# Fitting an antibody to a bacterial nucleotidyltransferase domain

Our target is a bacterial protein containing a polymerase beta nucleotidyltransferase domain. The site spans a helix, a neighbouring strand and nearby loops, mixing hydrophobic and acidic side chains.

Here is the target: MSAPVTPADTARHLRRRREAAQSEGARRAAQLRARLPGAAARLRDIYGVTGVRLFGSLANGTCRADSDVDLAVTGLDRARYFEALADLMEILGAPVDLIRMEEAPPTLSERIEVEGGAL

And our starting antibody Fv: VH: EVQLVESGGGLVQPGGSLKLSCAASGFDFDDYEINWVRQAPGKGLEWVARILNKLLNYDTYYADSVKDRFTISRDDSKNTAYLQMNNLKTEDTAVYYCARGKYSRASTLDYWGQGTLVTVSS VL: QTVVTQEPSLTVSPGGTVTLTCGSSTGAIKRSHFPNWVQQKPGQAPRGLIGSTKYRASGTPARFSGSLLGGKAALTLSGVQPEDEAEYYCLLIGPNAHVFGGGTKLTVL

In silico complex, binder last:
């Protein structure tokens, strides 16, 4: 017979899992932030983007190991959206939620301005 | 557990209408686009329509073969997507699947429902 | 209208390696077409295997890999298992419409 799992055993296990997840999220955030200047430069230089804003979990410090990178851009030609998205995913090594500000409804625009930071 | 469950299929005569539902669970429905894909008996897969998430303004897109006859919609409060099918033709006979995709990630259609059969016959 | 072309059928021995290809009538396939690979076993619903050229969906075995090869999307199976016998569809993502290929029936003998 194996010894039963106690409430204290369960609590200790959950604490360790939470701490590991926070540490992994911080490492991912650092990696992504290091790559953001290259992504922003690509958007400006190749795609003629005039404004780049970071929002979402990376901007507000809640990034997890599996978090997307949330970017809002001004001046990206709609016809080149998928081309730009593919480049960003390659540069960042992560899934990207890419928003063209020209298409954002007012409530979303306000959220991006509140949460976001210019790059 | 990610689940998508289609319903609303059945037998209908040409010119008729049906409304399909896709009930989702086990994931944050608001973050995903929903696609309808159909498969005629013994044939391959054919993309039908998609509706984007709230972040992308719920934009909709349709295959040419169904444009102006089919309307895709969603109700995020019910975690459900819909396909209103009007002026049905015999060539619309198929199993209709819903599949989730994330538009900003270019729609990896990873999870699919079991499908619902639509038969258009006189 | 874009036509997506796949081999109608391919055969591979268990443990072997096979590559399925996906071509487009409009030209070379690029990362910006975000090729998807979808598996469908007889009598079952489809499931996504690979999206965005090379990224495996959750639960996709490591023996499946995706790439771009010679202007086509490619799905390579290394160390094929009997349960890999299925139909495999390529899907190209476009700004207005998505297009499936005709499917490749993979037989494992």
């Amino acid at each position: 017979m194996s010894a039963p799992v106690t409430p204290a055993d369960t609590a200790r296990h959950l604490r360790r899992r939470r701490e590991a997840a926070q540490s992994e999220g911080a490492r991912r955030a650092a990696q992504l932030r290091a790559r953001l200047p290259g992504a922003a430069a690509r958007l400006r230089d190749i795609y003629g983007v005039t404004g780049v804003r970071l929002f979402g979990s990376l901007a507000n410090g809640t990034c997890r190991a599996d978090s997307d990178v949330d970017l809002a851009v001004t001046g990206l030609d709609r016809a080149r959206y998928f081309e730009a998205l593919a480049d960003l995913m390659e540069i960042l090594g992560a899934p990207v939620d890419l928003i063209r500000m020209e298409e954002a409804p007012p409530t979303l625009s306000e959220r991006i301005e509140v949460e976001g930071g210019a790059l | 557990e990610v689940q998508l469950v289609e319903s609303g299929g059945g037998l209908v005569q040409p010119g008729g209408s049906l409304k399909l539902s896709c009930a989702a669970s086990g994931f944050d429905f608001d973050d995903y686009e929903i696609n309808w894909v159909r498969q005629a008996p013994g044939k391959g897969l054919e993309w039908v329509a998609r509706i984007l998430n709230k972040l992308l303004n719920y934009d909709t897109y349709y295959a040419d073969s169904v444009k102006d006859r089919f309307t895709i919609s969603r109700d995020d409060s019910k975690n459900t997507a819909y396909l209103q099918m009007n002026n049905l033709k015999t060539e619309d006979t198929a199993v209709y699947y819903c599949a989730r995709g994330k538009y900003s990630r270019a729609s990896t259609l990873d999870y699919w429902g079991q499908g619902t059969l639509v038969t258009v016959s006189s | 209208q874009t036509v997506v072309t796949q081999e109608p059928s391919l055969t591979v021995s268990p443990g072997g390696t096979v590559t399925l290809t996906c071509g487009s009538s409009t030209g070379a396939i690029k990362r910006s077409h975000f090729p998807n690979w979808v598996q469908q076993k007889p009598g079952q619903a489809p499931r996504g295997l690979i999206g965005s050229t090379k990224y495996r969906a959750s639960g996709t075995p490591a023996r499946f890999s995706g790439s771009l090869l010679g202007g086509k999307a490619a799905l390579t199976l290394s160390g094929v298992q009997p349960e890999d016998e299925a139909e495999y569809y390529c899907l190209l993502i476009g700004p207005n419409a998505h297009v499936f290929g005709g499917g490749t029936k993979l037989t494992v003998l």

H: and L: mark the antibody's heavy and light chains, each numbered sequentially; target residues have no prefix. Every structure we discuss is predicted, and every binding outcome is computed rather than measured.

## Design 1

We begin with H:p.Leu55Val/H:p.Arg105Trp. The leucine touches Asp97, Ile99 and Leu108; the arginine forms a salt bridge with Asp68 and rests against Pro95.

The model suggests that affinity falls, so we keep the starting design. Valine no longer reaches Asp97, and tryptophan keeps only Pro95. Either loss could matter.

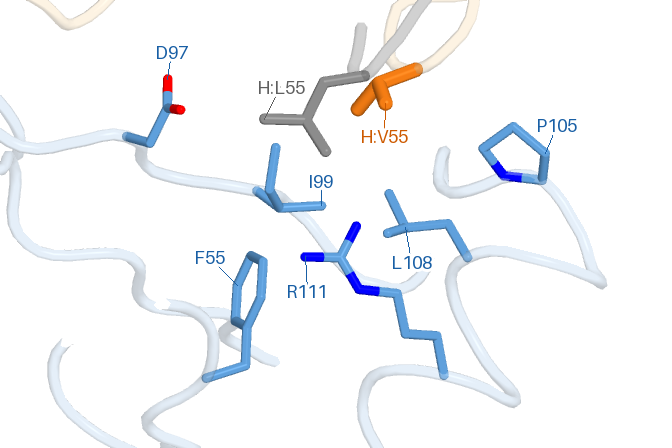
H:p.Leu55Val near Asp97, Ile99 and Leu108, with the old side chain gray, the new one orange and target residues blue. The close-ups each come from a single predicted structure, whose polar contacts are dashed; the text goes by what most predictions agree on, which may be fewer bonds.

## Design 2

Next comes H:p.Lys102Asn/L:p.Ser32Tyr. The lysine pairs with Asp68, while the serine grazes Phe82, Glu83 and Ala86.

On predicted binding, the advantage goes to the best design so far. Tyrosine settles against Phe82 and Glu83, but asparagine finds no lasting partner. Perhaps the lost salt bridge outweighs the added packing.

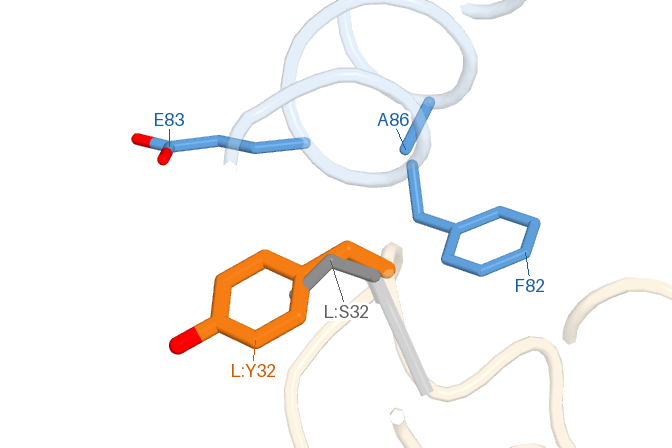
L:p.Ser32Tyr beside Phe82, Glu83 and Ala86.

## Design 3

Consider L:p.Arg31Asp/L:p.Phe34Leu. The arginine pairs with Asp87 and hydrogen-bonds to the Ala86 backbone; the phenylalanine covers Phe82, Leu85 and Ala86.

With these in place, predicted binding is far weaker. The antibody cannot be placed reliably, so we can only infer why: aspartate may repel the acidic helix, and leucine offers less surface than the ring.

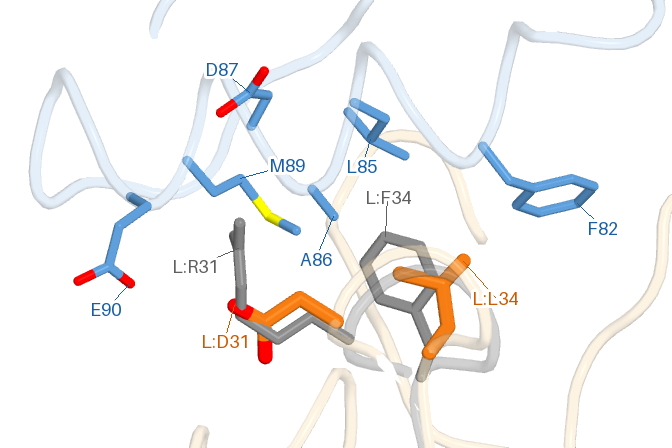
L:p.Arg31Asp/L:p.Phe34Leu facing Phe82, Ala86, Asp87 and Glu90.

## Design 4

In H:p.Leu55Ile/H:p.Ser104Val, the outgoing leucine touches Asp97, Ile99 and Leu108. The serine sits against Val96 and hydrogen-bonds to Asp97.

The model suggests lower affinity than before. Isoleucine retains only Leu108, and valine touches Asp97 without a hydroxyl to bond with it. Both branch close to the backbone, which may fit poorly here.

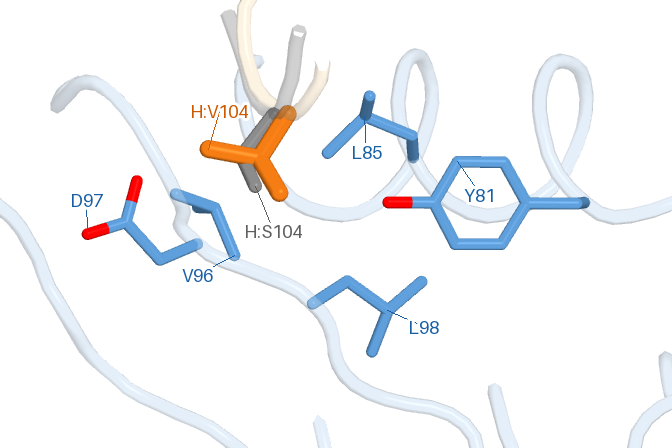
H:p.Ser104Val beside Val96, Asp97 and Leu98.

## Design 5

Now take H:p.Ser104Met/L:p.Arg31Glu. The serine meets Val96 and Asp97 on the strand; the arginine holds Ala86 and Asp87 on the helix.

Predicted binding heavily favors the best design so far. No dependable arrangement emerges. Methionine may crowd the strand, while glutamate would bring negative charge toward Asp87.

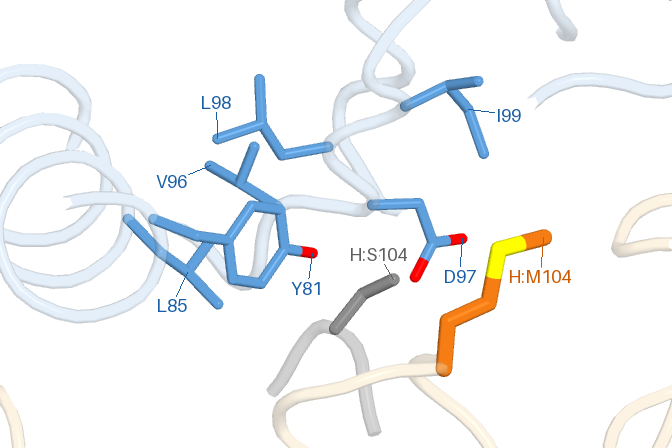
H:p.Ser104Met near Tyr81, Val96 and Asp97.

## Design 6

L:p.Ser32Asp/L:p.Phe34Met changes two CDR-L1 residues. The serine skims Phe82, Glu83 and Ala86; the ring lies across Phe82, Leu85 and Ala86.

With this pair, modelled binding is much weaker, and the geometry is uncertain. Repulsion from Glu83 is plausible, as is a cost for trading a rigid ring for a flexible chain.

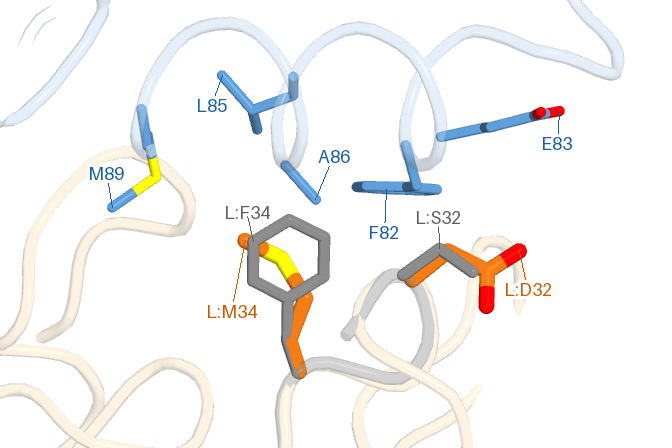
L:p.Ser32Asp/L:p.Phe34Met opposite Phe82, Glu83 and Leu85.

## Design 7

H:p.Tyr103Arg/L:p.Phe34Arg replaces two rings touching Phe82, the second also reaching Leu85 and Ala86.

The model suggests a steep drop in affinity and offers no trustworthy complex. Burying two charges against a hydrophobic patch is probably costly, since both must shed water.

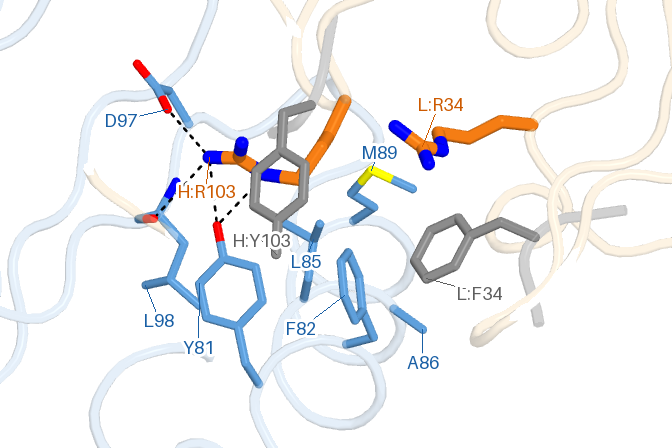
H:p.Tyr103Arg/L:p.Phe34Arg around Tyr81, Phe82 and Leu85.

## Design 8

What about H:p.Arg105Asp/L:p.Phe34Leu? The arginine engages Asp68 and Pro95, and the phenylalanine covers the patch around Leu85.

The best design so far wins on predicted binding by a wide margin. We have no reliable contacts to inspect, but charge reversal near Asp68 could compound the loss of the ring.

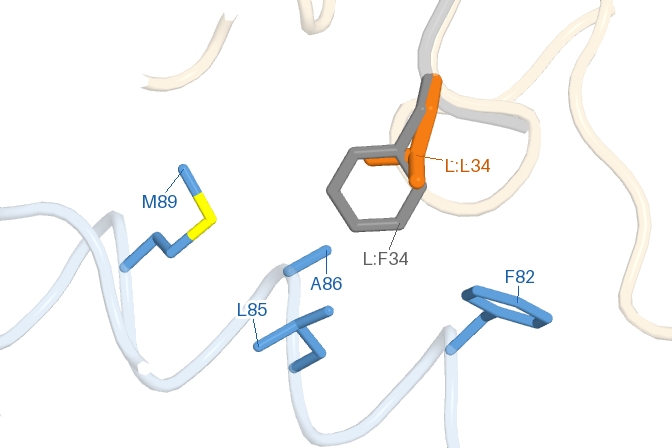
L:p.Phe34Leu laid onto the earlier design's pose, near Phe82 and Leu85.

## Design 9

In L:p.Phe34Leu/L:p.Pro95Gly, both original residues touch Phe82, and the phenylalanine extends to Leu85 and Ala86.

With both substitutions, expected binding is far weaker, and the antibody's placement is unresolved. Smaller residues may leave Phe82 poorly covered, and glycine may loosen CDR-L3.

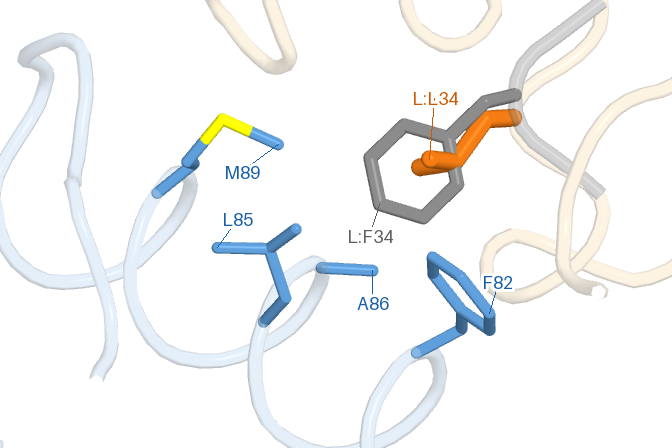
L:p.Phe34Leu alongside Phe82, Leu85, Ala86 and Met89.

## Design 10

H:p.Lys102Gln/H:p.Arg105Asp changes both CDR-H3 residues that pair with Asp68; the arginine also touches Pro95.

The model suggests much lower affinity, without settling on a pose. Two positive charges give way to a negative one, which probably suits this acidic surface badly.

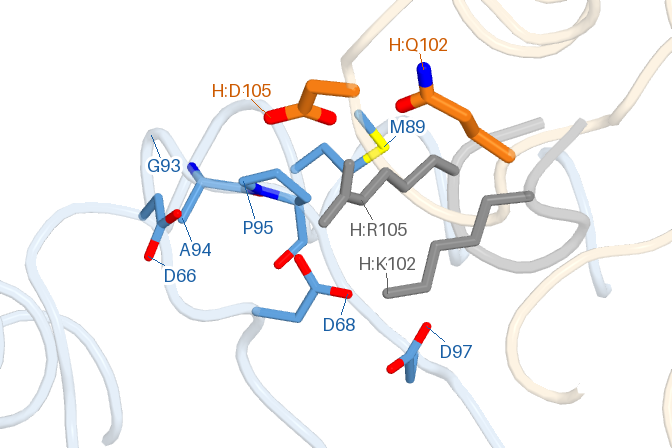
H:p.Lys102Gln/H:p.Arg105Asp laid onto the earlier design's pose, near Asp66, Asp68 and Asp97.

## Design 11

Still working from the starting design, we come to H:p.Leu56Tyr/L:p.Tyr55Phe. The leucine rests against Ile99; the light-chain tyrosine just brushes Glu90.

Predicted binding strongly favors the variant, which becomes the best design so far. L:Phe55 nestles against Met89, Gly93, Ala94 and Pro95, while H:Tyr56 only skims Tyr81, Leu98 and Glu103. Elsewhere, H:Leu55 reaches Ala104, H:Lys102 pairs with Asp97, and H:Ser104 gains a backbone-to-backbone hydrogen bond with Leu98. Dropping the hydroxyl may let the light-chain ring occupy a nonpolar surface, though we cannot separate the two substitutions.

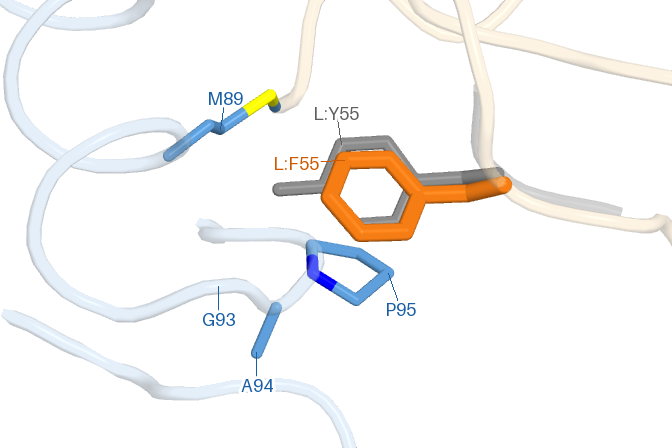
L:p.Tyr55Phe near Met89, Gly93, Ala94 and Pro95, with the old binder laid onto the new pose.

## Design 12

On that background comes H:p.Arg105Trp/L:p.Lys54Tyr. The arginine pairs with Asp68 and leans on Asp97; the lysine pairs with Glu90.

With these in place, computed binding is far weaker. Tryptophan hydrogen-bonds to Asp68 and touches Pro95, while tyrosine hardly reaches Met89 and Glu90. H:Lys102 switches from Asp97 to Asp68, and H:Ser104 loses its Asp97 hydrogen bond. The rings apparently cannot replace the charge pairing.

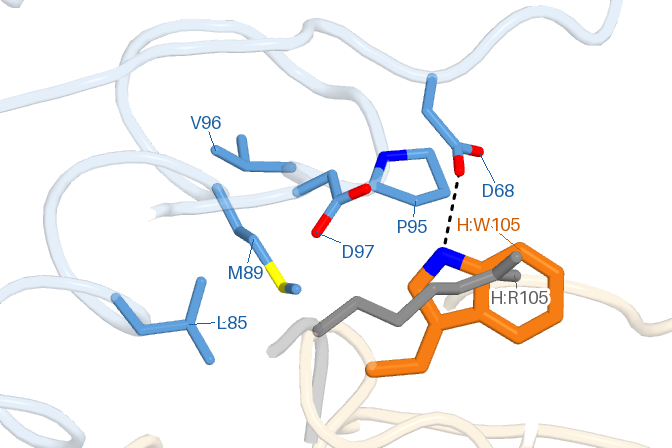
H:p.Arg105Trp among Asp68, Pro95 and Asp97.

## Design 13

Next is H:p.Tyr103Val/H:p.Arg105Phe. The tyrosine contacts Tyr81 and Phe82, and the arginine contacts Asp68 and Asp97.

The model suggests reduced affinity. Valine makes only glancing contacts, phenylalanine meets Phe82, and Asp97 again loses its bonds to H:Lys102 and H:Ser104. New CDR-H2 contacts with Ile99 seem insufficient compensation.

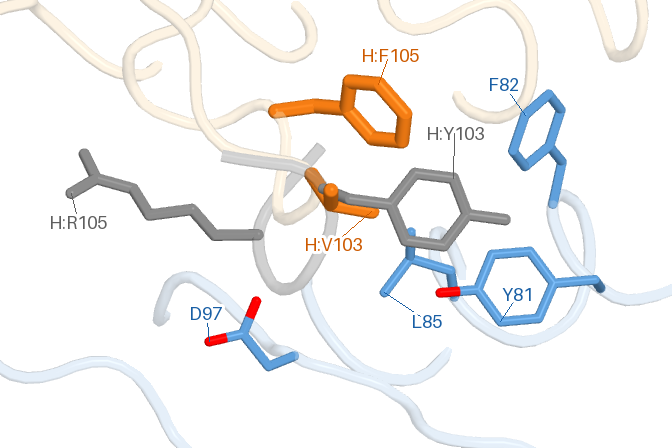
H:p.Tyr103Val/H:p.Arg105Phe near Tyr81, Phe82 and Asp97, with the old binder laid onto the new pose.

## Design 14

Now consider H:p.Lys54Glu/L:p.Arg31Trp. This lysine has no consistent target partner, and the arginine now forms its salt bridge with Glu90.

The advantage in predicted binding goes to the variant, so we carry both substitutions forward. Tryptophan spreads over Ala86, Met89 and Glu90 and hydrogen-bonds to Glu90, although L:Lys54 loses its salt bridge there. A broad ring with a hydrogen-bond donor plausibly suits this mixed surface. H:Glu54 finds no lasting partner either, so contacts cannot explain any contribution it makes.

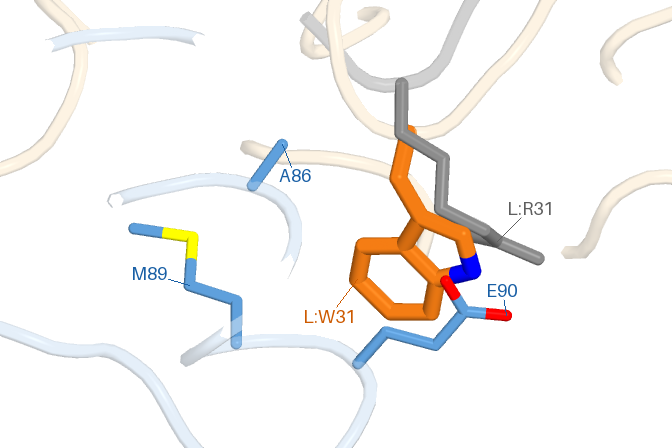
L:p.Arg31Trp beside Ala86, Met89 and Glu90.

## Design 15

In H:p.Lys102Arg/H:p.Ser104Tyr, both original residues bond with Asp97, and the serine's backbone also bonds with that of Leu98.

With this pair, predicted binding is much weaker than for the best design so far. Arginine scarcely reaches Asp97, and tyrosine lies against Tyr81 and Asp97 without serine's hydrogen bonds. Charge is preserved, so size and geometry are the likelier problems.

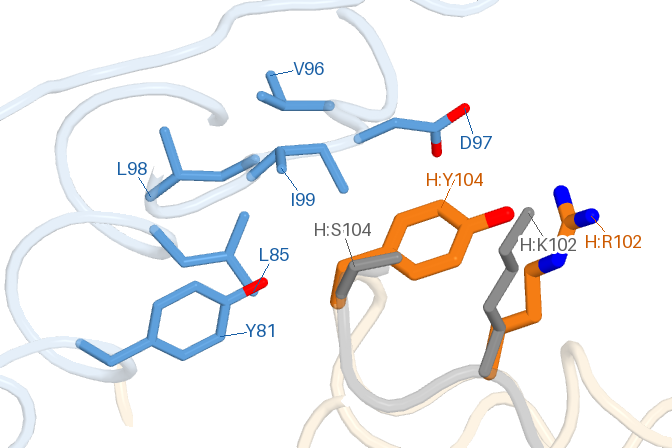
H:p.Lys102Arg/H:p.Ser104Tyr around Tyr81, Asp97 and Leu98.

## Design 16

H:p.Tyr103Ile/L:p.Phe34Leu returns us to the helix. The tyrosine touches Tyr81 and Phe82; the phenylalanine spans Phe82, Leu85, Ala86 and Met89.

The model suggests far lower affinity. Each replacement keeps only Phe82, and the H:Lys102 salt bridge and H:Ser104 backbone bond disappear. Hydrophobicity alone seems insufficient without the rings' reach.

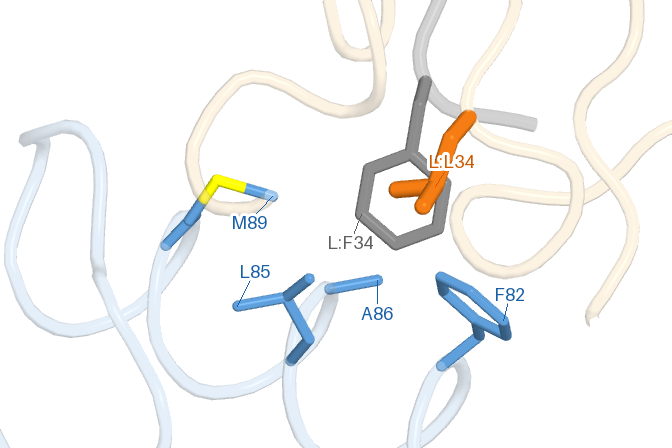
L:p.Phe34Leu facing Phe82, Leu85, Ala86 and Met89.

## Design 17

Take L:p.Phe34Trp/L:p.Pro95Trp. Both original residues touch Phe82, with the phenylalanine also covering Leu85, Ala86 and Met89.

The best design so far holds a large advantage in predicted binding. L:Trp34 loses Phe82, while L:Trp95 meets Arg78, Tyr81 and Phe82. The pose shifts, breaking bonds to Asp97 and bringing H:Asp59 near the like-charged Glu103. The added bulk probably displaces the antibody.

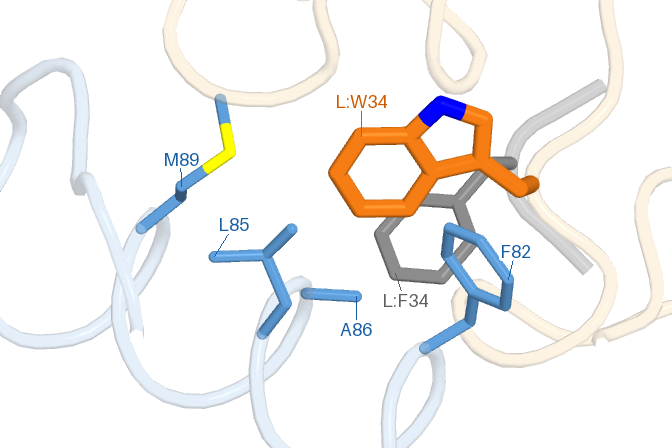
L:p.Phe34Trp near Phe82, Leu85 and Met89, with the old binder laid onto the new pose.

## What this target wants

Our best overall is design 14, predicted to bind far better than the start. It carries H:p.Lys54Glu/H:p.Leu56Tyr/L:p.Arg31Trp/L:p.Tyr55Phe.

Here is its sequence: VH: EVQLVESGGGLVQPGGSLKLSCAASGFDFDDYEINWVRQAPGKGLEWVARILNELYNYDTYYADSVKDRFTISRDDSKNTAYLQMNNLKTEDTAVYYCARGKYSRASTLDYWGQGTLVTVSS VL: QTVVTQEPSLTVSPGGTVTLTCGSSTGAIKWSHFPNWVQQKPGQAPRGLIGSTKFRASGTPARFSGSLLGGKAALTLSGVQPEDEAEYYCLLIGPNAHVFGGGTKLTVL

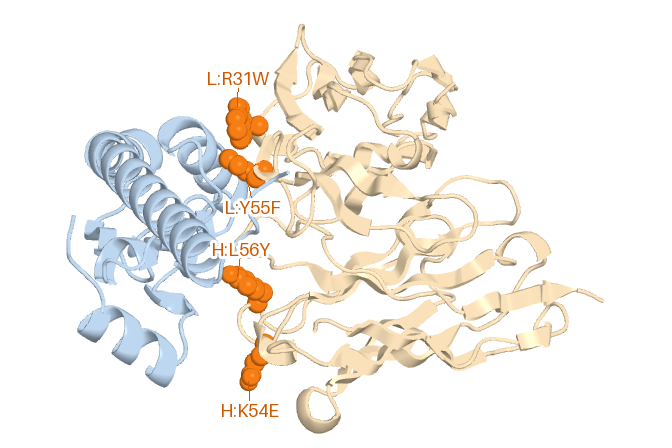
The final complex, with the target pale blue, the binder pale orange and the substituted side chains as orange spheres.

Because substitutions come in pairs, individual preferences remain inferences. Along the helix, the predictions favor aromatic coverage: H:Tyr103 against Tyr81 and Phe82, L:Phe34 between Phe82 and Met89, and L:Trp31 and L:Phe55 around Met89. Compact L:Pro95 also covers Phe82. In CDR-H2, H:Leu55 and H:Tyr56 rest against Glu103, with the tyrosine hydrogen-bonding to Tyr81.

Facing Asp68 and Asp97, the predictions favor positive charge from H:Lys102 and H:Arg105, with small, polar H:Ser104 bonding to the strand. They discourage acids opposite the target's acids, bulk at H:104, and replacing L:Phe34, whether with something smaller, larger or charged.